Interviewer: A tryptophan, with its broad indole ring, sits in a loop at this site on peptide methionine sulfoxide reductase MsrB, an enzyme that repairs oxidized methionine.

The target sequence is: MKGYKIGRFTGVLGLILAFSFQSCAQQNSSSENKKSLKDRTFEVKKTEAEWKEILSPLEFKVLREAGTERAFTGKYNDFKKDGVFVCNGCKTELFSSETKYESGTGWPSFYKPLHDENVLEVKDRSLGMVRTEVVCASCGGHLGHVFEDGPKPTGLRYCLNSAALDFKENKD

The starting minibinder is: PPPLSPEEAERLRERFRAMLEALLARAEKDGNEEAIEAVQKALKRLDDPSVDSPEQIEAVIERPYRFFI

Here is the predicted structure of the unmutated complex.
Amino acid sequence: MKGYKIGRFTGVLGLILAFSFQSCAQQNSSSENKKSLKDRTFEVKKTEAEWKEILSPLEFKVLREAGTERAFTGKYNDFKKDGVFVCNGCKTELFSSETKYESGTGWPSFYKPLHDENVLEVKDRSLGMVRTEVVCASCGGHLGHVFEDGPKPTGLRYCLNSAALDFKENKD
Amino acid sequence: PPPLSPEEAERLRERFRAMLEALLARAEKDGNEEAIEAVQKALKRLDDPSVDSPEQIEAVIERPYRFFI
Repeated sequence: MKGYKIGRFTGVLGLILAFSFQSCAQQNSSSENKKSLKDRTFEVKKTEAEWKEILSPLEFKVLREAGTERAFTGKYNDFKKDGVFVCNGCKTELFSSETKYESGTGWPSFYKPLHDENVLEVKDRSLGMVRTEVVCASCGGHLGHVFEDGPKPTGLRYCLNSAALDFKENKD
Repeated sequence: PPPLSPEEAERLRERFRAMLEALLARAEKDGNEEAIEAVQKALKRLDDPSVDSPEQIEAVIERPYRFFI
């Protein structure tokens, strides 16, 4: 019936220890993920010259040099069409218009990726702030950053450069 | 590159001021005190007449942007 399963009060000891250890491990994982980004082999790999052949100067600055476009200037900031946002460099599907929302920041914002495996999130502890960089998992292109000040259901704000994105409309 | 005329510099300041005021409104809506402070400092720096080259004006946004993108 029911009196046996409470090896779950092993939960008293296990909860305390497991909770503490899990927190420490998560911090270490974030640091290790940051280091490994430079050593990661991406499926799509091009030389600098090859990227410059297909990217505009602004697109190259953002995707390959981790630059940031000026707020309120990007073509997807006020954009409302239904479809899929892809990496402008390699065309990997990254975000759906269904998760796009008005954040008021001056950059296109999403509360969730379309496919979690197609983005990488890398902690950056430099310059006196901790930010989480978002990169295309296929080519390593810089997209922007993710923040925890977003809306339900995720509480997340993926804040991205329009220059890093291209759009595939659902119709026609 | 040649320095901006006083009129060109003021037009550039006006564009950056408008952008920073929009970011301030977002930070205030969120109650993000660090972002509010960073944007307010940037607005004050932007009004400093010694900040008059394109590079100096563009540098004003580096700290505030970190809270939004």

How do they meet?

Designer: Every structure here is computed, and every verdict on binding comes from a calculated rating of the interface, not a measurement. The binder's first helix lies against target Phe72 and Thr105, while its third helix and tail cover that tryptophan, Trp107, and reach Met129 and Arg157. Each mutant is compared with the parent sequence, meaning the best design so far.

Interviewer: What happens with Ala22His, Ala59Glu and Phe67Leu in the binder?

Designer: Predicted affinity decreases sharply, and no reliable pose emerges. In the parent, Ala22 rests against target Phe72 and Phe67 against target Met129, while Ala59 has no lasting contact. Histidine may crowd the first spot, or leucine underfill the second.

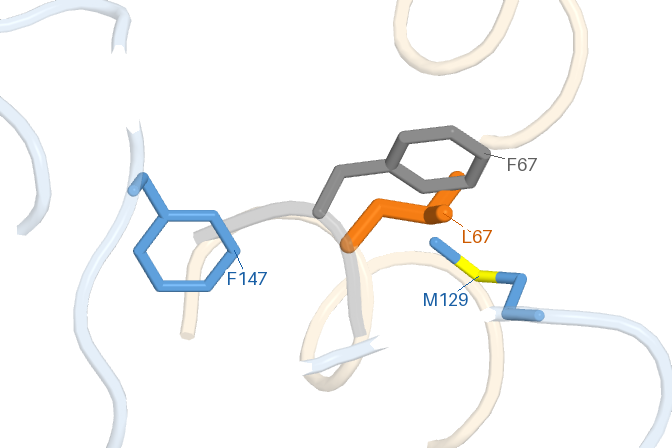
Phe67Leu is overlaid on the parent pose by target Met129 and Phe147, with the old side chain gray, the new one orange and target residues blue. These views use one predicted model apiece and draw its polar contacts as dashes; the discussion ignores those that don't recur across predictions.

Interviewer: And Phe16Tyr, Tyr65Trp and Phe68Leu?

Designer: This mutant is a better predicted binder and becomes the parent sequence. The binder shifts, taking position 16 from target Arg70 to Phe72. Trp65 keeps target Thr68 and Trp107 but gives up Arg70 and Ala71. Leu68 preserves the phenylalanine's contacts with target Thr105 and Trp107 and its backbone hydrogen bond to Arg157. Binder Arg15 leaves the like-charged target Arg70 for Phe72 and a salt bridge with Asp78. That may help, though no substitution can be credited alone.

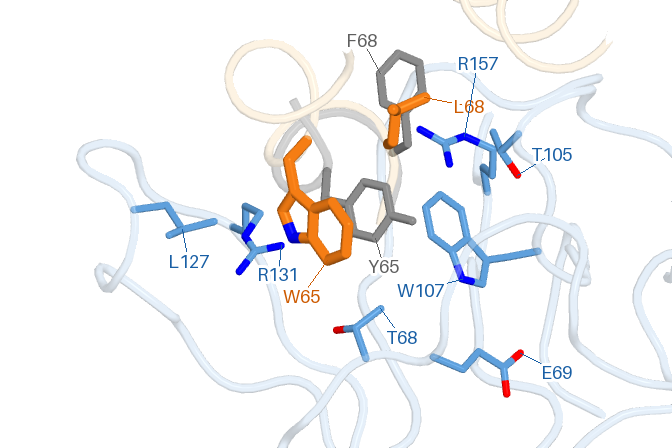
Tyr65Trp and Phe68Leu are shown with target Thr68, Thr105, Trp107 and Arg157.

Interviewer: What about Tyr16Asn, Ile61Phe and Ile69Leu?

Designer: The calculation strongly disfavors them and cannot place the binder with confidence. Asparagine removes the ring lying against target Phe72, and phenylalanine adds bulk where Ile61 only grazes target Trp107. Ile69 fits against target Thr68, Trp107 and Cys159, where leucine's different branching may matter.

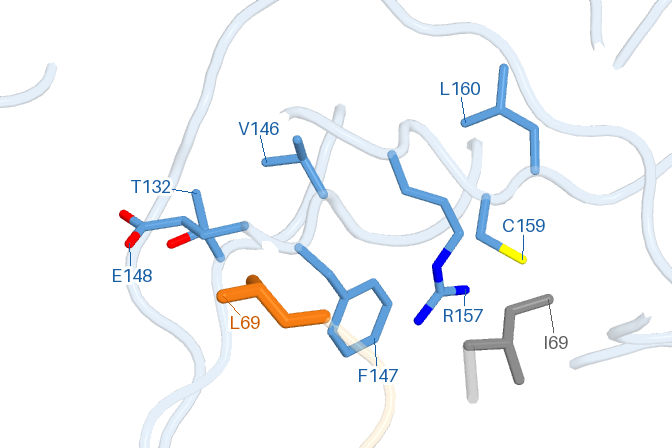
Ile69Leu is overlaid on the parent pose near target Phe147, Cys159 and Leu160.

Interviewer: How do Arg26Asn, Ile61Asp and Arg66Trp fare?

Designer: They are predicted to weaken binding greatly, leaving the pose uncertain. Arg26 forms a salt bridge with target Asp149 and a hydrogen bond to the Ser103 backbone, and asparagine may be too short for this gap. Asp61 puts charge near target Trp107, while Trp66 replaces a flexible chain lying along target Leu127 and Met129.

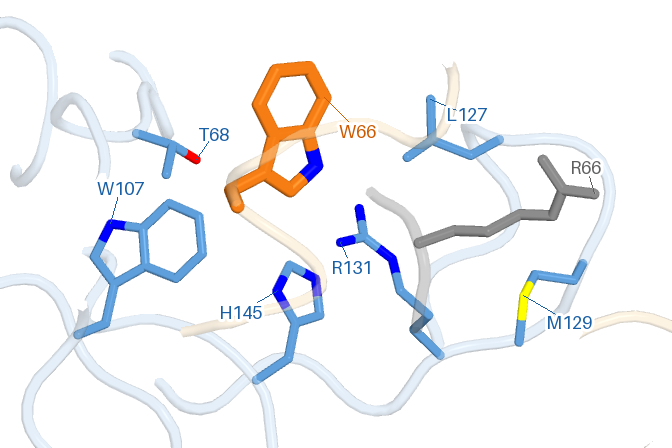
Arg66Trp is superposed on the parent pose beside target Leu127, Met129 and Arg131.

Interviewer: Take Arg15Tyr, Arg26Phe and Phe67Ile.

Designer: That mutant is far inferior by the score, with no dependable pose. Neither new ring can keep the arginines' salt bridges to target Asp78 and Asp149, and isoleucine removes the aromatic face from target Met129.

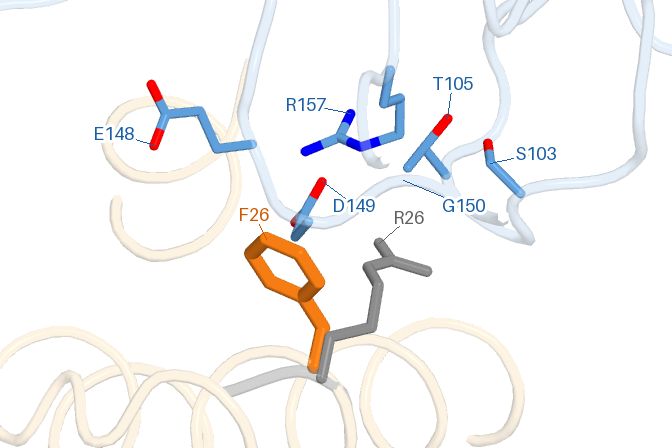
Arg26Phe is overlaid on the parent pose near target Ser103, Asp149 and Arg157.

Interviewer: What of Tyr16Phe, Arg26Asn and Phe67Lys?

Designer: It is a much poorer predicted binder, and its placement is unresolved. Position 16 loses only a hydroxyl beside target Phe72. Shortening residue 26 and putting charge against the nonpolar target Met129 seem likelier causes.

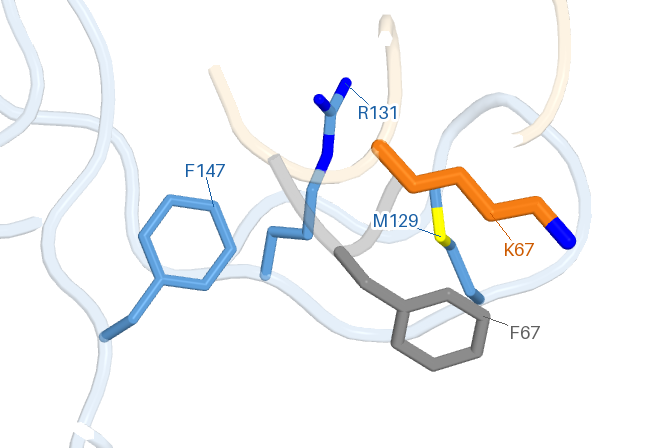
Phe67Lys is shown with target Met129, Arg131 and Phe147.

Interviewer: And Met19Ile, Pro54Ala and Phe67Leu?

Designer: Predicted affinity decreases steeply, without a credible pose. Met19 lies against target Phe72 and Thr105, and Pro54 makes no stable contact. Phe67Leu recurs, raising the suspicion that target Met129 prefers a ring, as methionine sulfur often does.

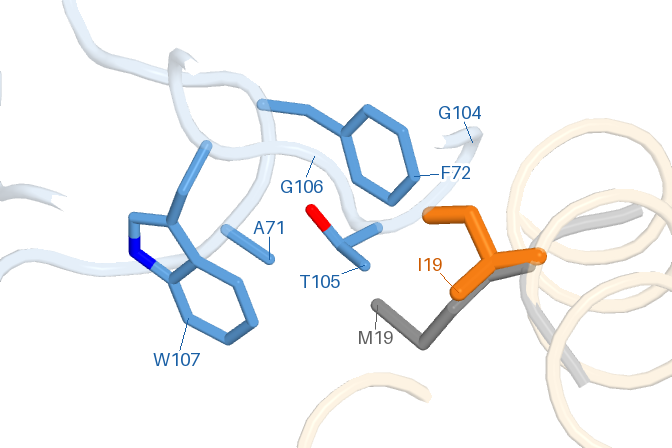
Met19Ile is laid onto the parent pose near target Phe72, Thr105 and Trp107.

Interviewer: What do Arg15Glu, Met19Ile and Trp65Ala do?

Designer: They are heavily disfavored by the calculation. Ile19 keeps target Phe72 and Thr105 and adds Gly104, but Glu15 loses the bridge to target Asp78 and only brushes Phe72. Ala65 hardly reaches target Trp107. Binder Arg26 and Phe67 also lose their hydrogen bonds to target Ser103 and Arg157, respectively. The charge reversal is a plausible contributor.

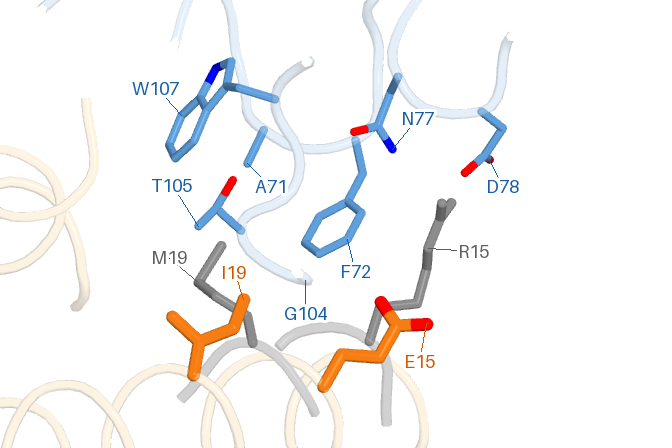
Met19Ile and Arg15Glu appear with target Phe72, Asp78 and Thr105.

Interviewer: How about Asp30Phe, Glu58Arg and Leu68Met?

Designer: This mutant is markedly inferior by the score. The binder moves, and Phe30 finds target Met129 and Val130, but Arg58 forfeits the salt bridge to target Arg70. Met68 keeps its backbone bond to target Arg157 while losing Thr105 and Trp107. Binder Arg15 and Tyr16 leave target Phe72, so the new packing apparently fails to repay the losses.

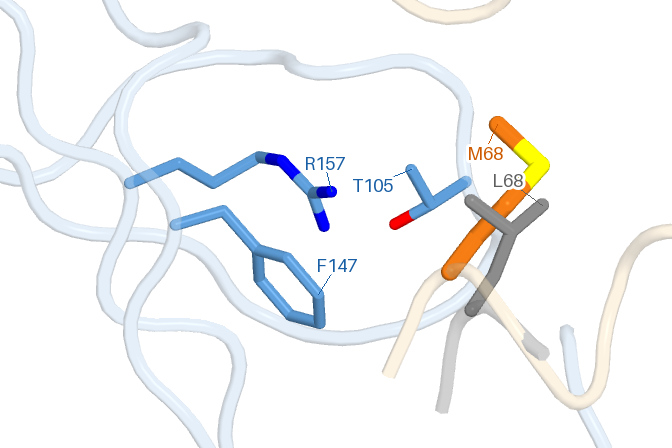
Leu68Met is shown near target Thr105, Phe147 and Arg157, with the parent laid onto the new pose.

Interviewer: And Tyr16Ile, Glu58Arg and Arg66Val?

Designer: Binding is predicted to weaken substantially, and no pose is trustworthy. Arg58 would face target Arg70 with a like charge. Isoleucine removes the ring at target Phe72, and valine probably cannot reach along target Leu127 and Met129.

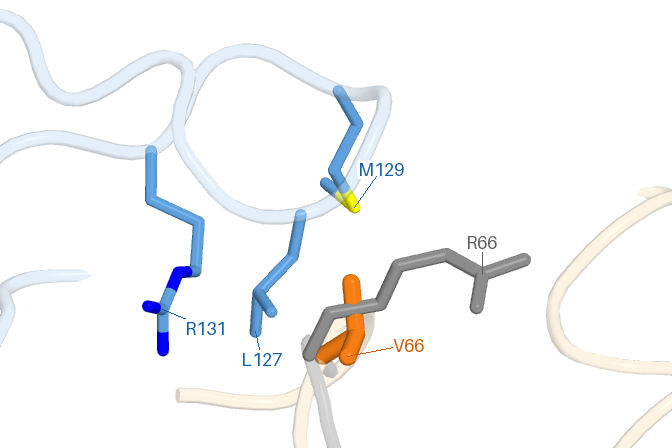
Arg66Val is overlaid on the parent pose by target Leu127, Met129 and Arg131.

Interviewer: What comes of Arg26Asn, Phe67Tyr and Ile69Leu?

Designer: A far poorer predicted binder, with no settled pose. Asn26 cannot keep the salt bridge to target Asp149. The other substitutions look mild, but they add a hydroxyl near target Met129 and reshape the side chain against target Trp107 and Cys159.

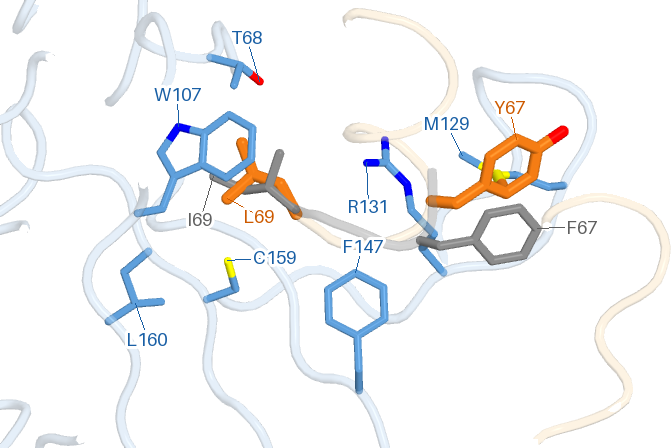
Ile69Leu and Phe67Tyr are shown with target Trp107, Met129 and Cys159.

Interviewer: Consider Arg15Asp, Leu68Arg and Ile69Met.

Designer: The calculation disfavors them by a wide margin and yields no convincing pose. Asp15 would repel target Asp78. Arg68 brings positive charge to a residue whose backbone binds target Arg157, and Met69 removes the branching beside target Trp107.

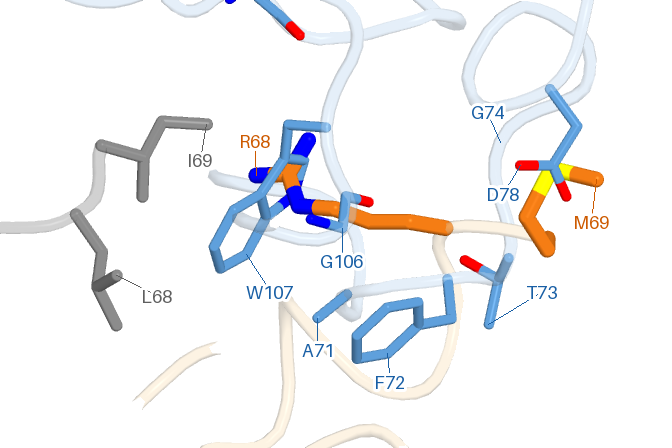
Ile69Met and Leu68Arg are superposed on the parent pose near target Phe72, Trp107 and Leu160.

Interviewer: What about Met19Val, Arg26Met and Trp65Ala?

Designer: Predicted affinity increases, and this becomes the parent sequence. The pose shifts, with Val19 still against target Phe72 and Thr105. Met26 trades its predecessor's polar bonds for packing across target Ser103, Thr105, Asp149 and Arg157, plausibly relieving repulsion from that arginine. Ala65 gives up the ring contacts, but its backbone bonds to target Arg131. Binder Ile61 now packs against target Trp107, and binder Lys29 reaches target Asp149 and Gly150, although the bridge to Asp78 is lost. Trp65Ala also occurs in a disfavored mutant, so its value may depend on its partners.

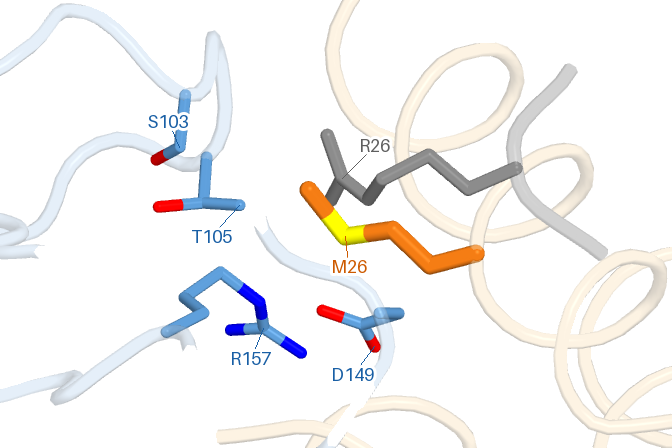
Arg26Met is shown with target Ser103, Thr105, Asp149 and Arg157.

Interviewer: How do Arg15Asp, Glu34Lys and Glu58Trp compare?

Designer: They are much inferior by the score, and the pose is indeterminate. Aspartate shortens the side chain resting on target Phe72, and tryptophan cannot form a salt bridge with target Arg70. Glu34 has no persistent contact to lose.

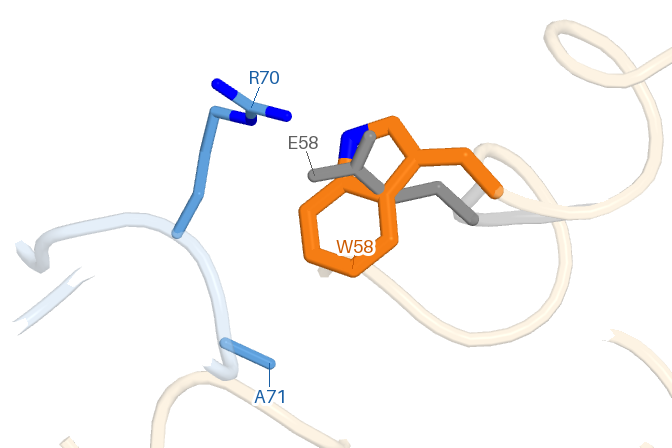
Glu58Trp is overlaid on the parent pose beside target Arg70 and Ala71.

Interviewer: And Lys29Ala, Ile61Val and Leu68Arg?

Designer: Predicted affinity decreases greatly, with no reliable placement. Alanine removes the side chain that reaches target Asp149 and the Gly150 backbone, and valine offers less surface to target Trp107. Arg68 again puts positive charge near target Arg157.

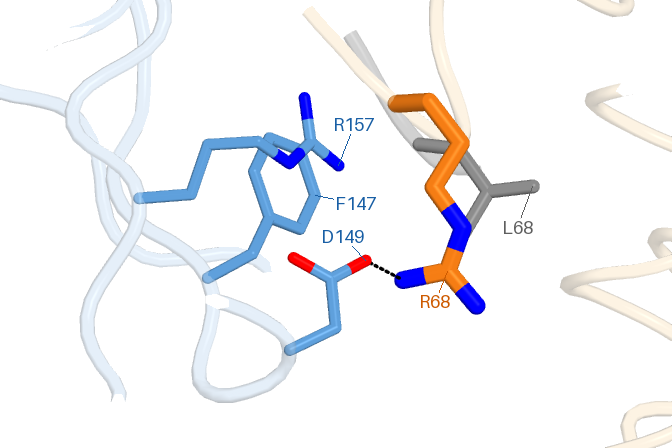
Leu68Arg appears with target Phe147, Asp149 and Arg157.

Interviewer: What happens with Arg15Leu, Asp30Glu and Leu68Lys?

Designer: The mutant is strongly disfavored by the calculation and lacks a firm pose. Leu15 alters the contact with target Phe72, and Glu30 retains a negative charge near target Asp149. Lys68, like arginine, may be repelled by target Arg157.

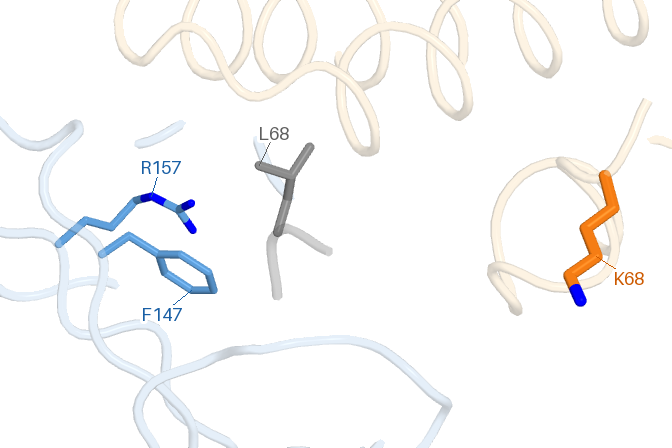
Leu68Lys is laid onto the parent pose near target Phe147 and Arg157.

Interviewer: Take Phe67Tyr, Leu68Met and Ile69Asn.

Designer: These are predicted to weaken binding considerably. Yet Tyr67 adds target Leu127, Met68 adds target Trp107, and Asn69 makes new hydrogen bonds to target Asn161 and the Cys159 backbone. Those local gains do not explain the result. The binder also shifts, pulling its Arg15 and Val19 off target Phe72, which may cost more.

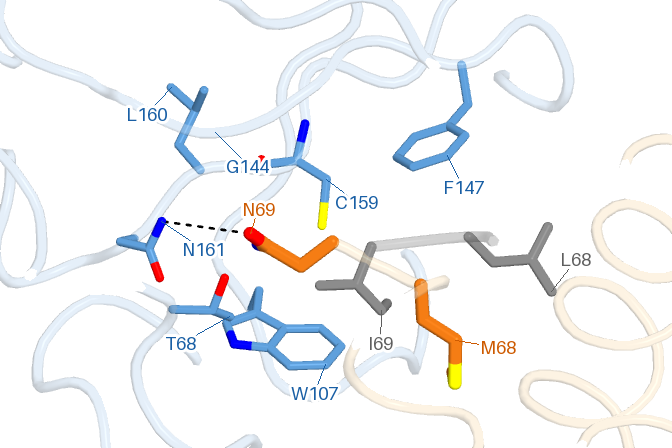
Ile69Asn and Leu68Met are shown with target Trp107, Cys159 and Asn161.

Interviewer: And Met26His, Asp30Lys and Ile69Ala?

Designer: That is a far poorer predicted binder, with no assured pose. Lys30 could in principle attract target Asp149. However, histidine replaces the flexible chain spanning target Ser103 to Arg157, and alanine strips most of the side chain touching target Thr105, Trp107 and Cys159.

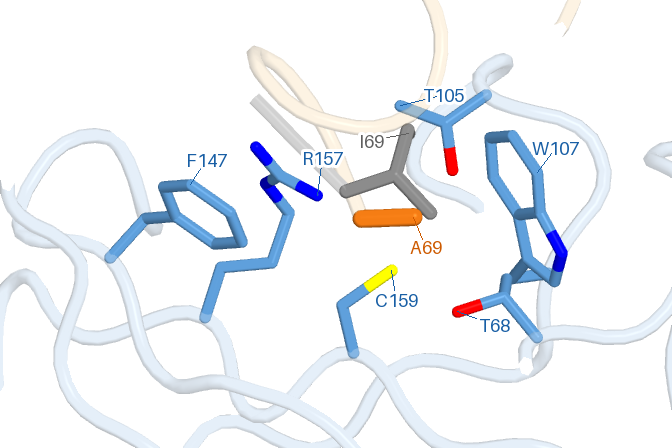
Ile69Ala is shown with target Thr105, Trp107 and Cys159.

Interviewer: Which design is best overall?

Designer: The one carrying Phe16Tyr, Met19Val, Arg26Met, Tyr65Ala and Phe68Leu relative to the start. It is a far better predicted binder than the starting design, and its interface is modelled with confidence.

Its sequence is: PPPLSPEEAERLRERYRAVLEALLAMAEKDGNEEAIEAVQKALKRLDDPSVDSPEQIEAVIERPARFLI

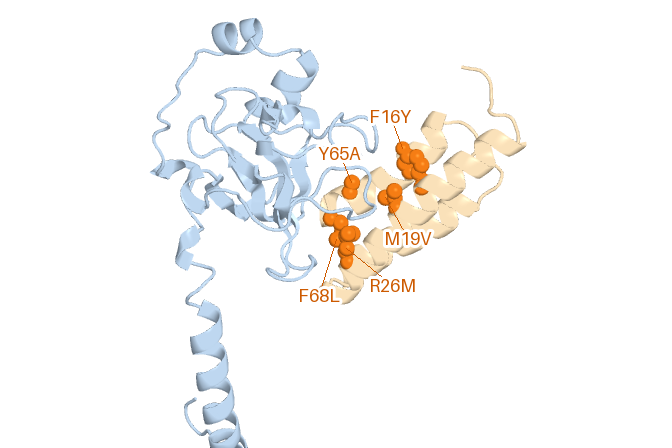
The final complex shows the target in pale blue, the binder in pale orange and side chains that differ from the start as orange spheres.

Interviewer: What does this target want from a binder?

Designer: The predictions favor covering target Phe72 with binder Arg15, an aromatic ring at 16 and a compact nonpolar residue at 19. They favor flexible, uncharged methionine at 26 beside target Arg157, lysine at 29 reaching Asp149 and Gly150, and an acid at 58 facing Arg70. Isoleucines at 61 and 69 meet target Trp107, while Arg66 and Phe67 lie against Met129. With alanine at 65 and leucine at 68, the binder's closing residues make backbone hydrogen bonds to target Arg131, His145 and Arg157.

They argue against acids at 15, short polar or ring side chains at 26, positive charge at 58 or 68, replacing Phe67 or Ile69, and shifts that uncover target Phe72. Since the substitutions always come in groups, each preference is an inference.